A binder for this site on the DUF2384 domain-containing protein from Variovorax has to satisfy two kinds of chemistry at once. Helices present aliphatic and aromatic side chains, while an adjoining loop presents a carboxylate and backbone groups that give up bound water when covered.

The target sequence is: MDQAPTQRPLHDPAGQGTADHRRLAQQLCDVVDGREILSPAKFIEMVGMDLDSFASNAHVHRSTVIRAPGAESIQSHIRTSLQVLAAVTTVSGGALKSAVFWYRNEPLAPFNYKTAESLVAEGRAADVLNLLESYQAGFVG

The starting binder, a nanobody of 113 residues, is: QVQLVESGGGLVQPGRSLRLSCAASGYSIGLFSVAWYRQAPGKQRELVASIAGGSRTNYADSVKGRFTISRDNGKNTVYLQMNSLKPEDTAVYYCNVNGGEYWGQGTQVTVSS

Folding the sequences together gives this model.
């Protein structure tokens, strides 16, 4: 059971977003019960959130985060959240701190002024990524 | 490196207008909220106006109806149109991106007869 596809490598065929995705994923890597996972604790620290907020966003009880951090619901939530954070850094050219602030606080007009964090928690990360792609296309001169 | 450059300040008579610009380089600000703050001598810095990455704007009560914030993402620039200026509007005006992450050096606005 040591090789389970519990996380999908972050891959961007365009190349520049791949470095951002890989760097973020590597910062979150941990080994639990002999298996590599994306660490919720490291994600919480990276984003500056708390355990209760993370558990709420991932739709799990906080005890699940502590006792079963490799659970697919948790891993999927981290993966999609990282995709958004990395995409913001790619589109803006800004630092991770800029992406985190945007992710948590920027009201998104096309989505009734919900934040990216809220949309990802609702399972709508794809909508956020599509929005970011449209900004990138619009800024290419 | 990220730079924000404010411009458009100056000395004007009461009742006149100025347009401030905040031009960004090294950073595409179109996704982010941008705000104008001002600081008068001996006073705390205060929010004047903000514009979200979309189009939602917000204004301090003291400037509502007189000041208009706008953005031109193609120029990576945010503007503050200041009409009906009063001596009380005298301050250094700063632009700010993404909730305080980046600040410009400021531009002086002086309203005096």
């Amino acid at each position: 059971m040591d090789q389970a596809p519990t996380q999908r490598p972050l891959h961007d065929p365009a190349g520049q977003g791949t470095a951002d995705h890989r760097r973020l994923a590597q910062q979150l890597c941990d080994v639990v019960d002999g298996r590599e996972i994306l660490s919720p604790a490291k994600f919480i620290e990276m984003v500056g959130m708390d355990l209760d907020s993370f558990a709420s966003n991932a739709h799990v009880h906080r005890s699940t985060v502590i006792r079963a951090p490799g659970a697919e619901s948790i891993q999927s939530h981290i993966r999609t959240s990282l995709q958004v954070l990395a995409a913001v850094t790619t589109v803006s050219g800004g630092a991770l701190k800029s992406a985190v602030f945007w992710y948590r606080n920027e009201p998104l007009a096309p989505f009734n002024y919900k934040t990216a964090e809220s949309l990802v928690a609702e399972g709508r990360a794809a909508d956020v990524l599509n929005l970011l792609e449209s900004y990138q296309a619009g800024f290419v001169g | 490196q990220v730079q924000l450059v404010e411009s458009g300040g100056g000395l004007v008579q009461p009742g006149r207008s100025l347009r401030l610009s905040c031009a960004a380089s090294g950073y595409s600000i179109g996704l982010f909220s941008v705000a104008w703050y001002r600081q008068a001598p001996g006073k705390q810095r205060e929010l004047v106006a903000s514009i979200a990455g979309g189009s939602r704007t917000n204004y301090a009560d003291s400037v509502k109806g007189r000041f208009t914030i706008s953005r031109d993402n193609g120029k990576n620039t945010v503007y503050l149109q200041m009409n009906s200026l009063k001596p009380e509007d005298t301050a250094v005006y700063y632009c700010n991106v993404n909730g305080g992450e980046y600040w410009g050096q400021g531009t002086q606005v002086t309203v005096s007869s």

All structures and outcomes described here are computed, not measured, and real binding may differ. Residues are numbered sequentially along each chain, without an antibody numbering scheme.

Initially, L31 and F32 of the binder's CDR1 lie against the target's helices around W102, while binder S33 and G53 hydrogen-bond to target E106. CDR3 meets target S98 and F101. Each variant is made from the best design so far, called the template, and compared with it.

The first variant carries G53->E in CDR2, and predicted binding to the target rises. Glycine offers only a backbone hydrogen bond to target E106. Glutamate keeps it, lies against target E106, L108 and Y135, and hydrogen-bonds to Y135 and the backbone of A109. Bridging loop and helix in this way plausibly outweighs the accompanying loss of a backbone bond between binder S28 and target S92. The mutation enters the template.

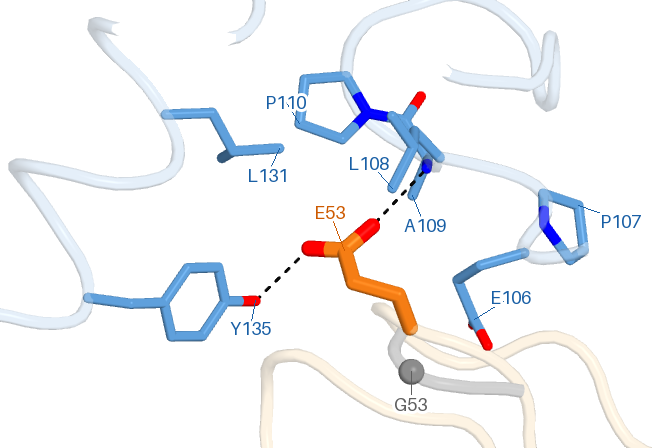
G53->E beside target E106, L108, A109 and Y135, with the old residue in gray, the new one in orange and target residues in blue. Dashes in these pictures mark polar contacts in a single prediction; a bond that most other predictions lack is treated as absent in the text.

With L31->W/F32->N/G99->F, the modelled complex seems far more loosely bound. In the template, binder L31 and F32 both cover target W102, and G99 grazes target F101. The variant cannot be placed reliably, so its contacts are unknown. Disruption of the nonpolar CDR1 surface is a reasonable guess, and the template is retained.

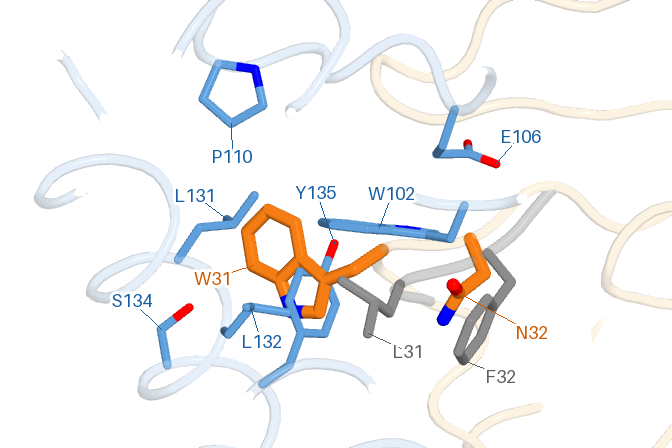
L31->W and F32->N, superimposed on the template's pose, near target W102, L132 and Y135.

The binder bearing Y27->F/S28->I/N98->I is predicted to engage the target more tightly than the template does. In CDR1, F27 rests on target S92 as the tyrosine did. S28 hardly reaches the target, whereas I28 nestles among target V91, Y135, Q136 and F139 and forms a main-chain hydrogen bond with V91. In CDR3, I98 trades a hydrogen bond to the backbone of target S98 for contact with target F101, and binder E101 gains a salt bridge to target K97. Greater nonpolar burial probably helps, although the contributions cannot be separated. All three mutations are carried forward.

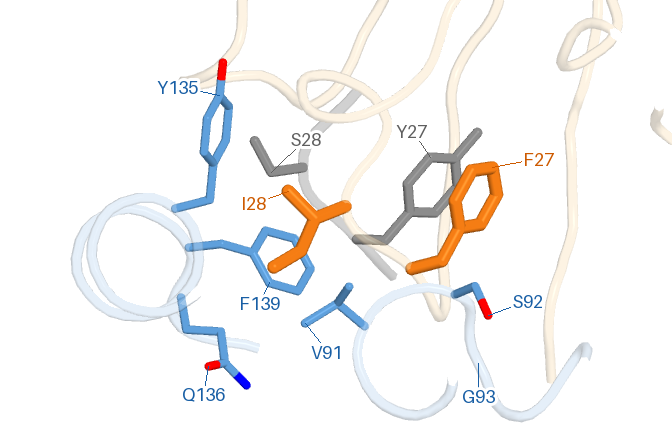
S28->I and Y27->F with target V91, S92, Y135, Q136 and F139.

The A52->P/E53->T/G100->L variant is expected to bind much less strongly. T53 still touches target E106 but loses the glutamate's hydrogen bonds, and P52 gives up alanine's marginal contact with the same loop. L100 reaches target F101, yet the salt bridge to target K97 disappears. The lost polar contacts, or a CDR2 backbone constrained by proline, may be responsible. The set is discarded.

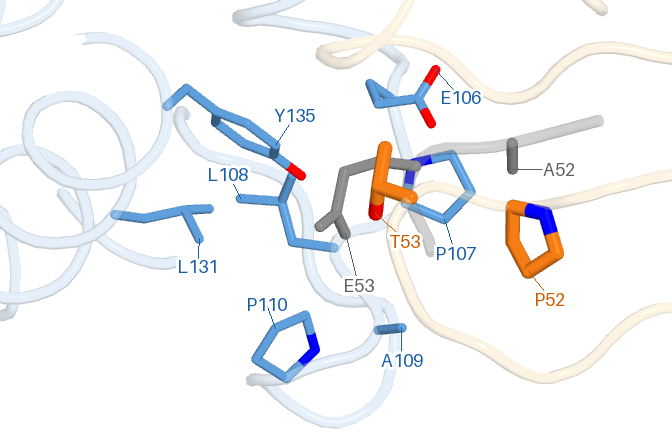
E53->T and A52->P beside target E106, P107, L108 and Y135.

For the R56->I variant, the computed interface binds worse. Both side chains at this CDR2 position lie against target Y113, so the contacts do not explain the difference. Arginine may suit the aromatic ring better through its flat, cationic guanidinium group, and it stays.

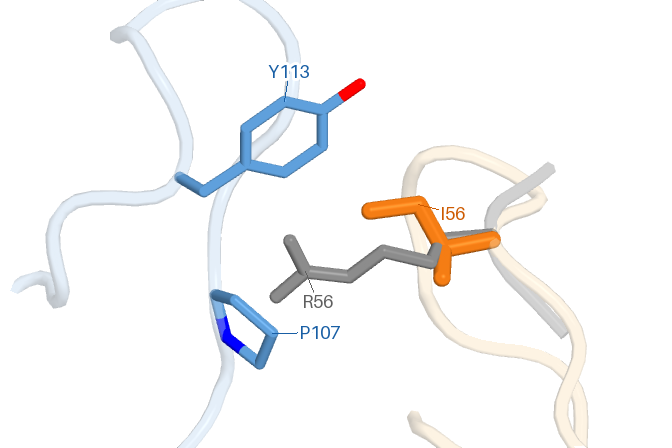
R56->I with target P107 and Y113.

Introducing L31->I into the binder raises its predicted affinity for the target. Isoleucine preserves leucine's contacts with target V91, L132 and Y135 and its backbone hydrogen bond to W102, and it also packs against W102. Since the two residues are isomers, the gain probably reflects shape, with branching nearer the backbone fitting this hydrophobic patch more closely. This variant becomes the template.

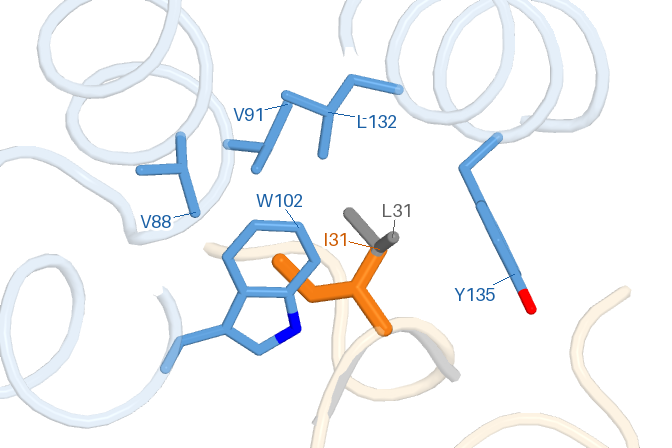
L31->I among target V88, V91, W102, L132 and Y135.

When G30->Q is tried in CDR1, modelled binding drops sharply. Glycine only brushes target Y135 and glutamine makes fuller contact, which leaves the loss unexplained. The loop may need a backbone conformation that glycine adopts more easily. G30 is kept.

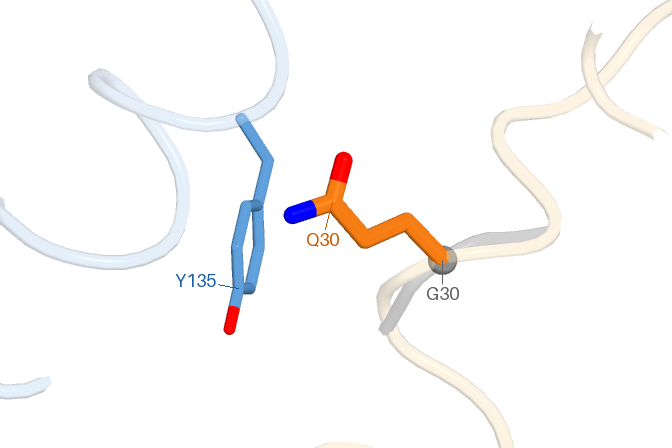
G30->Q next to target Y135.

With S55->G, the predicted complex seems about as tightly bound as before. Neither residue makes a lasting contact with the target, which suggests that this CDR2 side chain contributes little. The template keeps its serine.

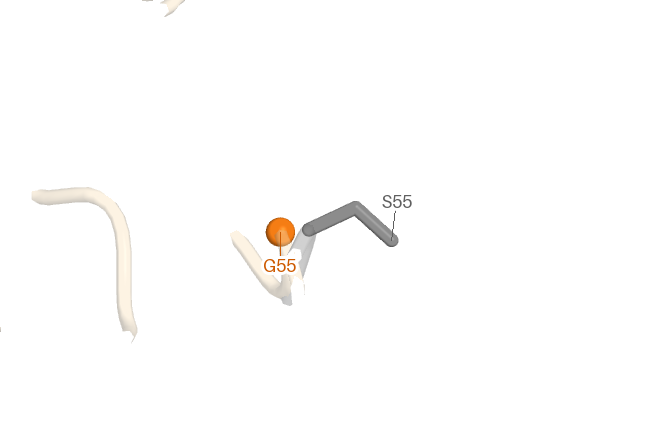
S55->G, with no target residue near enough to be drawn.

The binder bearing F32->Y/E53->K/G99->M is computed to engage the target far less tightly than the template does. No dependable pose emerges, and the variant is dropped. In the template, binder F32 sits against target S92, S98 and W102, where an added hydroxyl might not fit. Lysine also could not accept hydrogen bonds as E53 can, but neither explanation is tested separately.

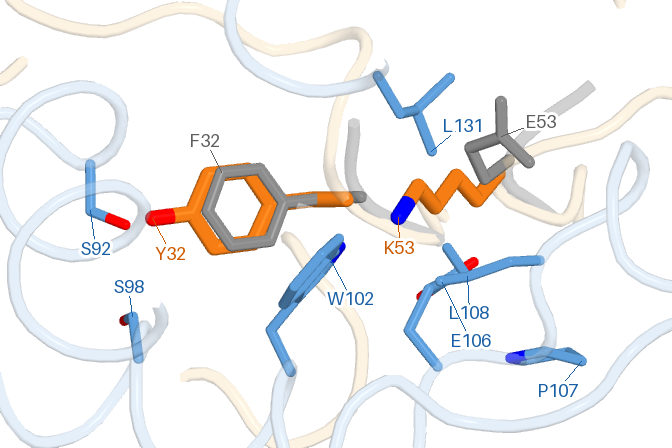
E53->K and F32->Y, overlaid on the template's pose, near target S92, W102, E106 and L108.

The A52->T variant is expected to bind about as strongly as the template. Alanine skims target E106 and P107, while threonine rests more fully on P107. This added contact at the loop apparently brings little, and the variant is not adopted.

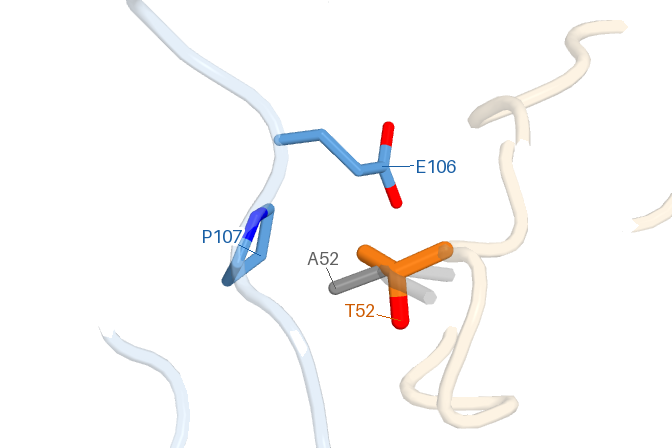
A52->T beside target E106 and P107.

For the I28->H/I31->V/I98->V variant, the predicted interface is weaker. H28 gains a hydrogen bond to the backbone of target Y135 but loses Q136 and F139. V31 no longer reaches target L132, V98 still meets target F101, and binder E53 ceases to pack against target Y135. Thinner coverage of the helices is the likely cost, so the three isoleucines remain.

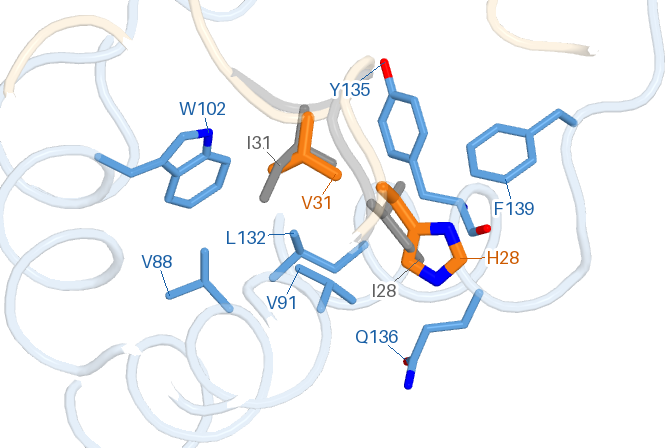
I31->V and I28->H among target V91, W102, L132, Y135 and F139.

Introducing I31->L/G99->S/E101->Y greatly lowers the computed affinity. The return to leucine removes packing against target W102, and binder V2 loses target G93. In CDR3, S99 settles against target F101, and Y101 touches target S98 as well as K97, though without a negative charge. Leucine has already fared worse than isoleucine alone, but the CDR3 mutations may add to the penalty. None is retained.

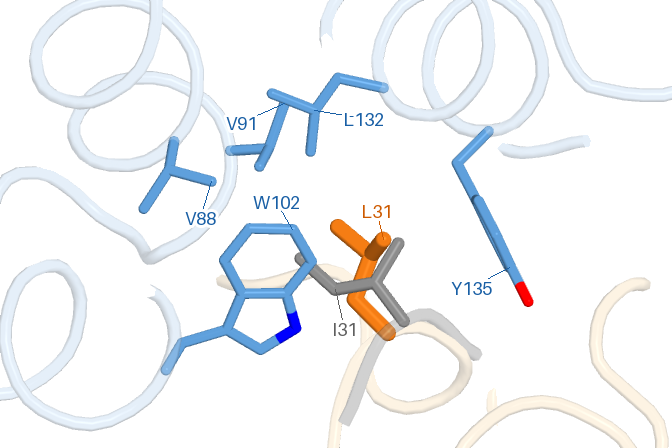
I31->L with target V91, W102, L132 and Y135.

When F32->L/E53->F/G54->M is tried, predicted binding falls steeply. The mutations remove the aromatic ring that meets target W102, strip the carboxylate that bonds to target A109 and Y135, and add bulk at the neighbouring glycine. The resulting pose is too uncertain to show which matters most, and the template stands.

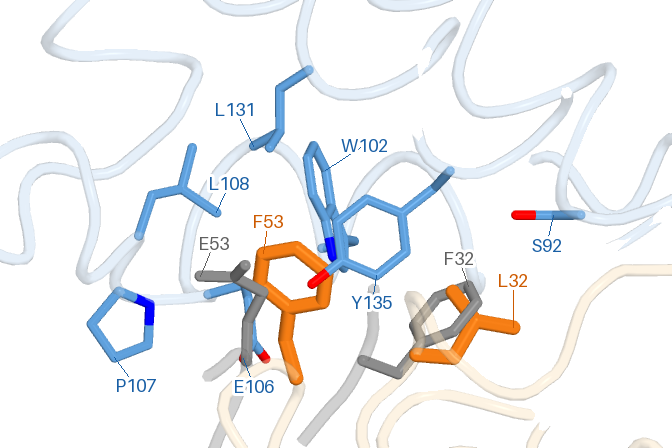
E53->F and F32->L near target S92, W102, E106 and Y135.

With I31->W/F32->Q/E101->W, the modelled complex seems much more loosely bound. The template's contacts around target W102 and K97 have no reliable counterpart, because the variant lacks a well-defined placement. Tryptophan may be too large for position 31 and glutamine too polar for position 32. These mutations are also set aside.

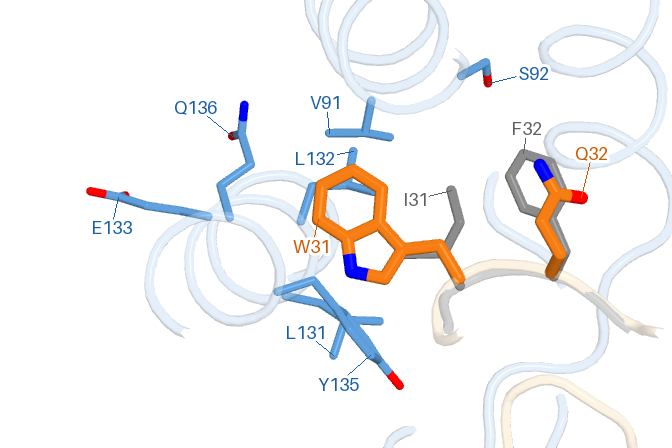
I31->W and F32->Q, placed on the template's pose, near target V91, S92, L132 and Y135.

The binder bearing E53->F alone is predicted to engage the target less tightly than the template does. Phenylalanine keeps the backbone bond to target E106 and extends the packing to P110 and L131, but forfeits the hydrogen bonds to A109 and Y135. Polar pairing therefore appears more valuable here than extra nonpolar surface, and glutamate stays.

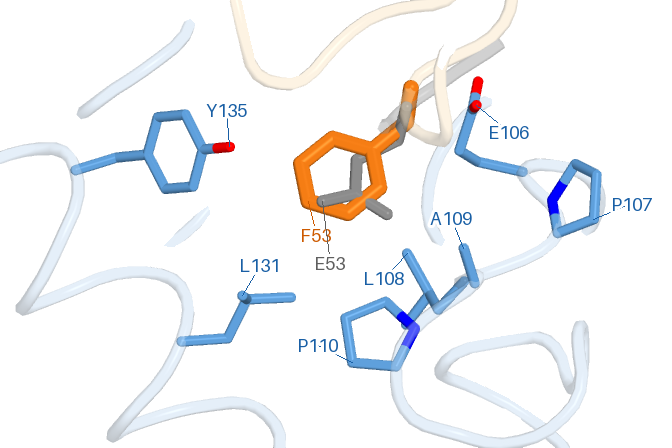
E53->F among target E106, L108, P110, L131 and Y135.

The I28->L/A52->E/E101->A variant is expected to bind less strongly. L28 loses target F139, and A101 no longer reaches target K97. E52 contacts target P107 but brings a negative charge near target E106. Any of these could contribute, and the template is unchanged.

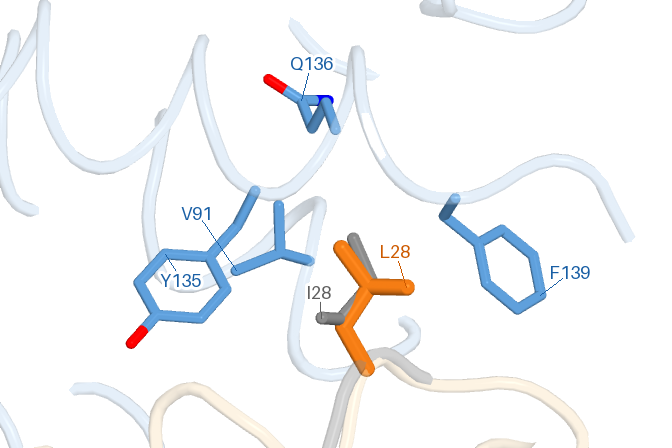
I28->L with target V91, Y135, Q136 and F139.

For the I31->T/F32->Y/E101->L variant, the computed interface binds far worse. Hydroxyl groups enter both CDR1 positions that cover target W102, and the charge beside target K97 is removed. Burying unpaired polar groups is generally costly, but without a trustworthy pose this remains conjecture. The variant is rejected.

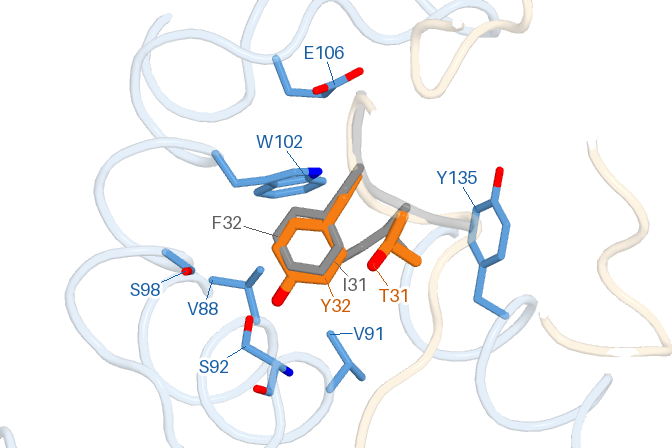
F32->Y and I31->T, superimposed on the template's pose, near target V91, S92, S98 and W102.

Introducing A52->T/E53->S/E101->D raises the predicted affinity. S53 gives up glutamate's contacts with target L108, A109 and Y135, but keeps the backbone bond to E106 and adds a side-chain hydrogen bond to it. D101 forms a salt bridge with target K97, which the template's glutamate merely rests against, and binder Y102 gains contact with target S98 and a hydrogen bond to the backbone of target S92. T52 only skims the loop and made little difference alone, so the gain more plausibly comes from the other two mutations. All three are kept.

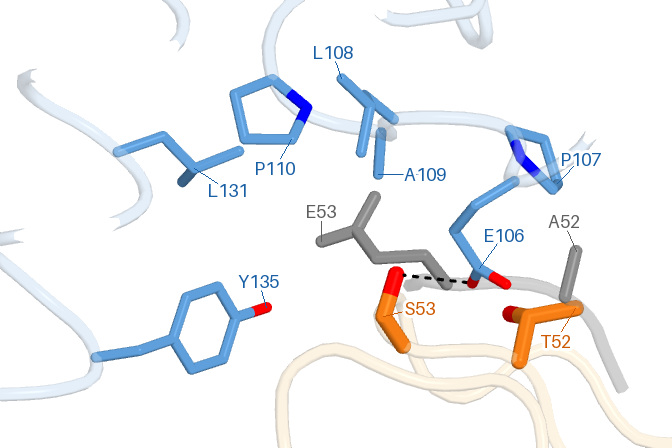
E53->S and A52->T beside target E106, P107, L108 and Y135.

This last variant is the best design overall, with a confidently modelled interface and predicted binding far stronger than that of the starting nanobody. It carries Y27->F/S28->I/L31->I/A52->T/G53->S/N98->I/E101->D.

Its sequence is: QVQLVESGGGLVQPGRSLRLSCAASGFIIGIFSVAWYRQAPGKQRELVASITSGSRTNYADSVKGRFTISRDNGKNTVYLQMNSLKPEDTAVYYCNVIGGDYWGQGTQVTVSS

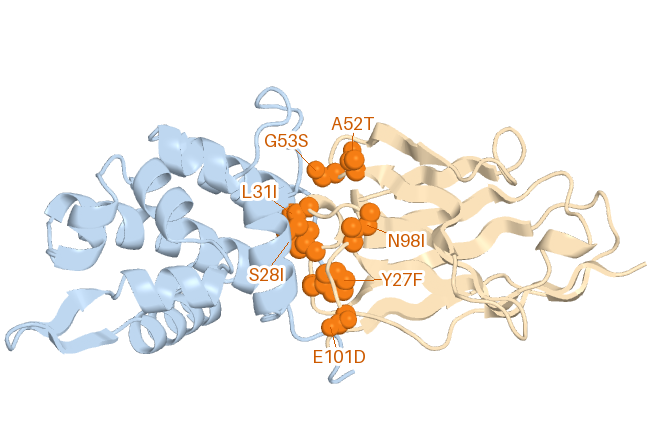
The whole final complex, with the target in pale blue, the binder in pale orange and side chains that differ from the start as orange spheres.

For this target, the predictions favor a closely fitted hydrophobic CDR1 over the helices: isoleucine at binder position 28 spanning target V91 to F139, and isoleucine at 31 with phenylalanine at 32 against target W102. The preference at 31 rests on a single mutation, whereas those at 28 and 32 are inferred from combinations. Binder I98 extends this nonpolar surface to target F101.

Around that core, the predictions favor polar partners. Binder S33 bonds to target E106, and position 53 does best with a side chain that hydrogen-bonds to the target loop, as serine and glutamate do. Arginine is preferred at 56 beside target Y113, and an acidic residue at 101 opposite target K97. The changes to avoid are glutamine in place of G30, phenylalanine at 53, isoleucine at 56, and combinations that replace F32 or G99 or put bulky or polar residues at 31. Several of these add contacts while lowering predicted affinity, which suggests that the fit and chemistry of a contact matter more than its extent.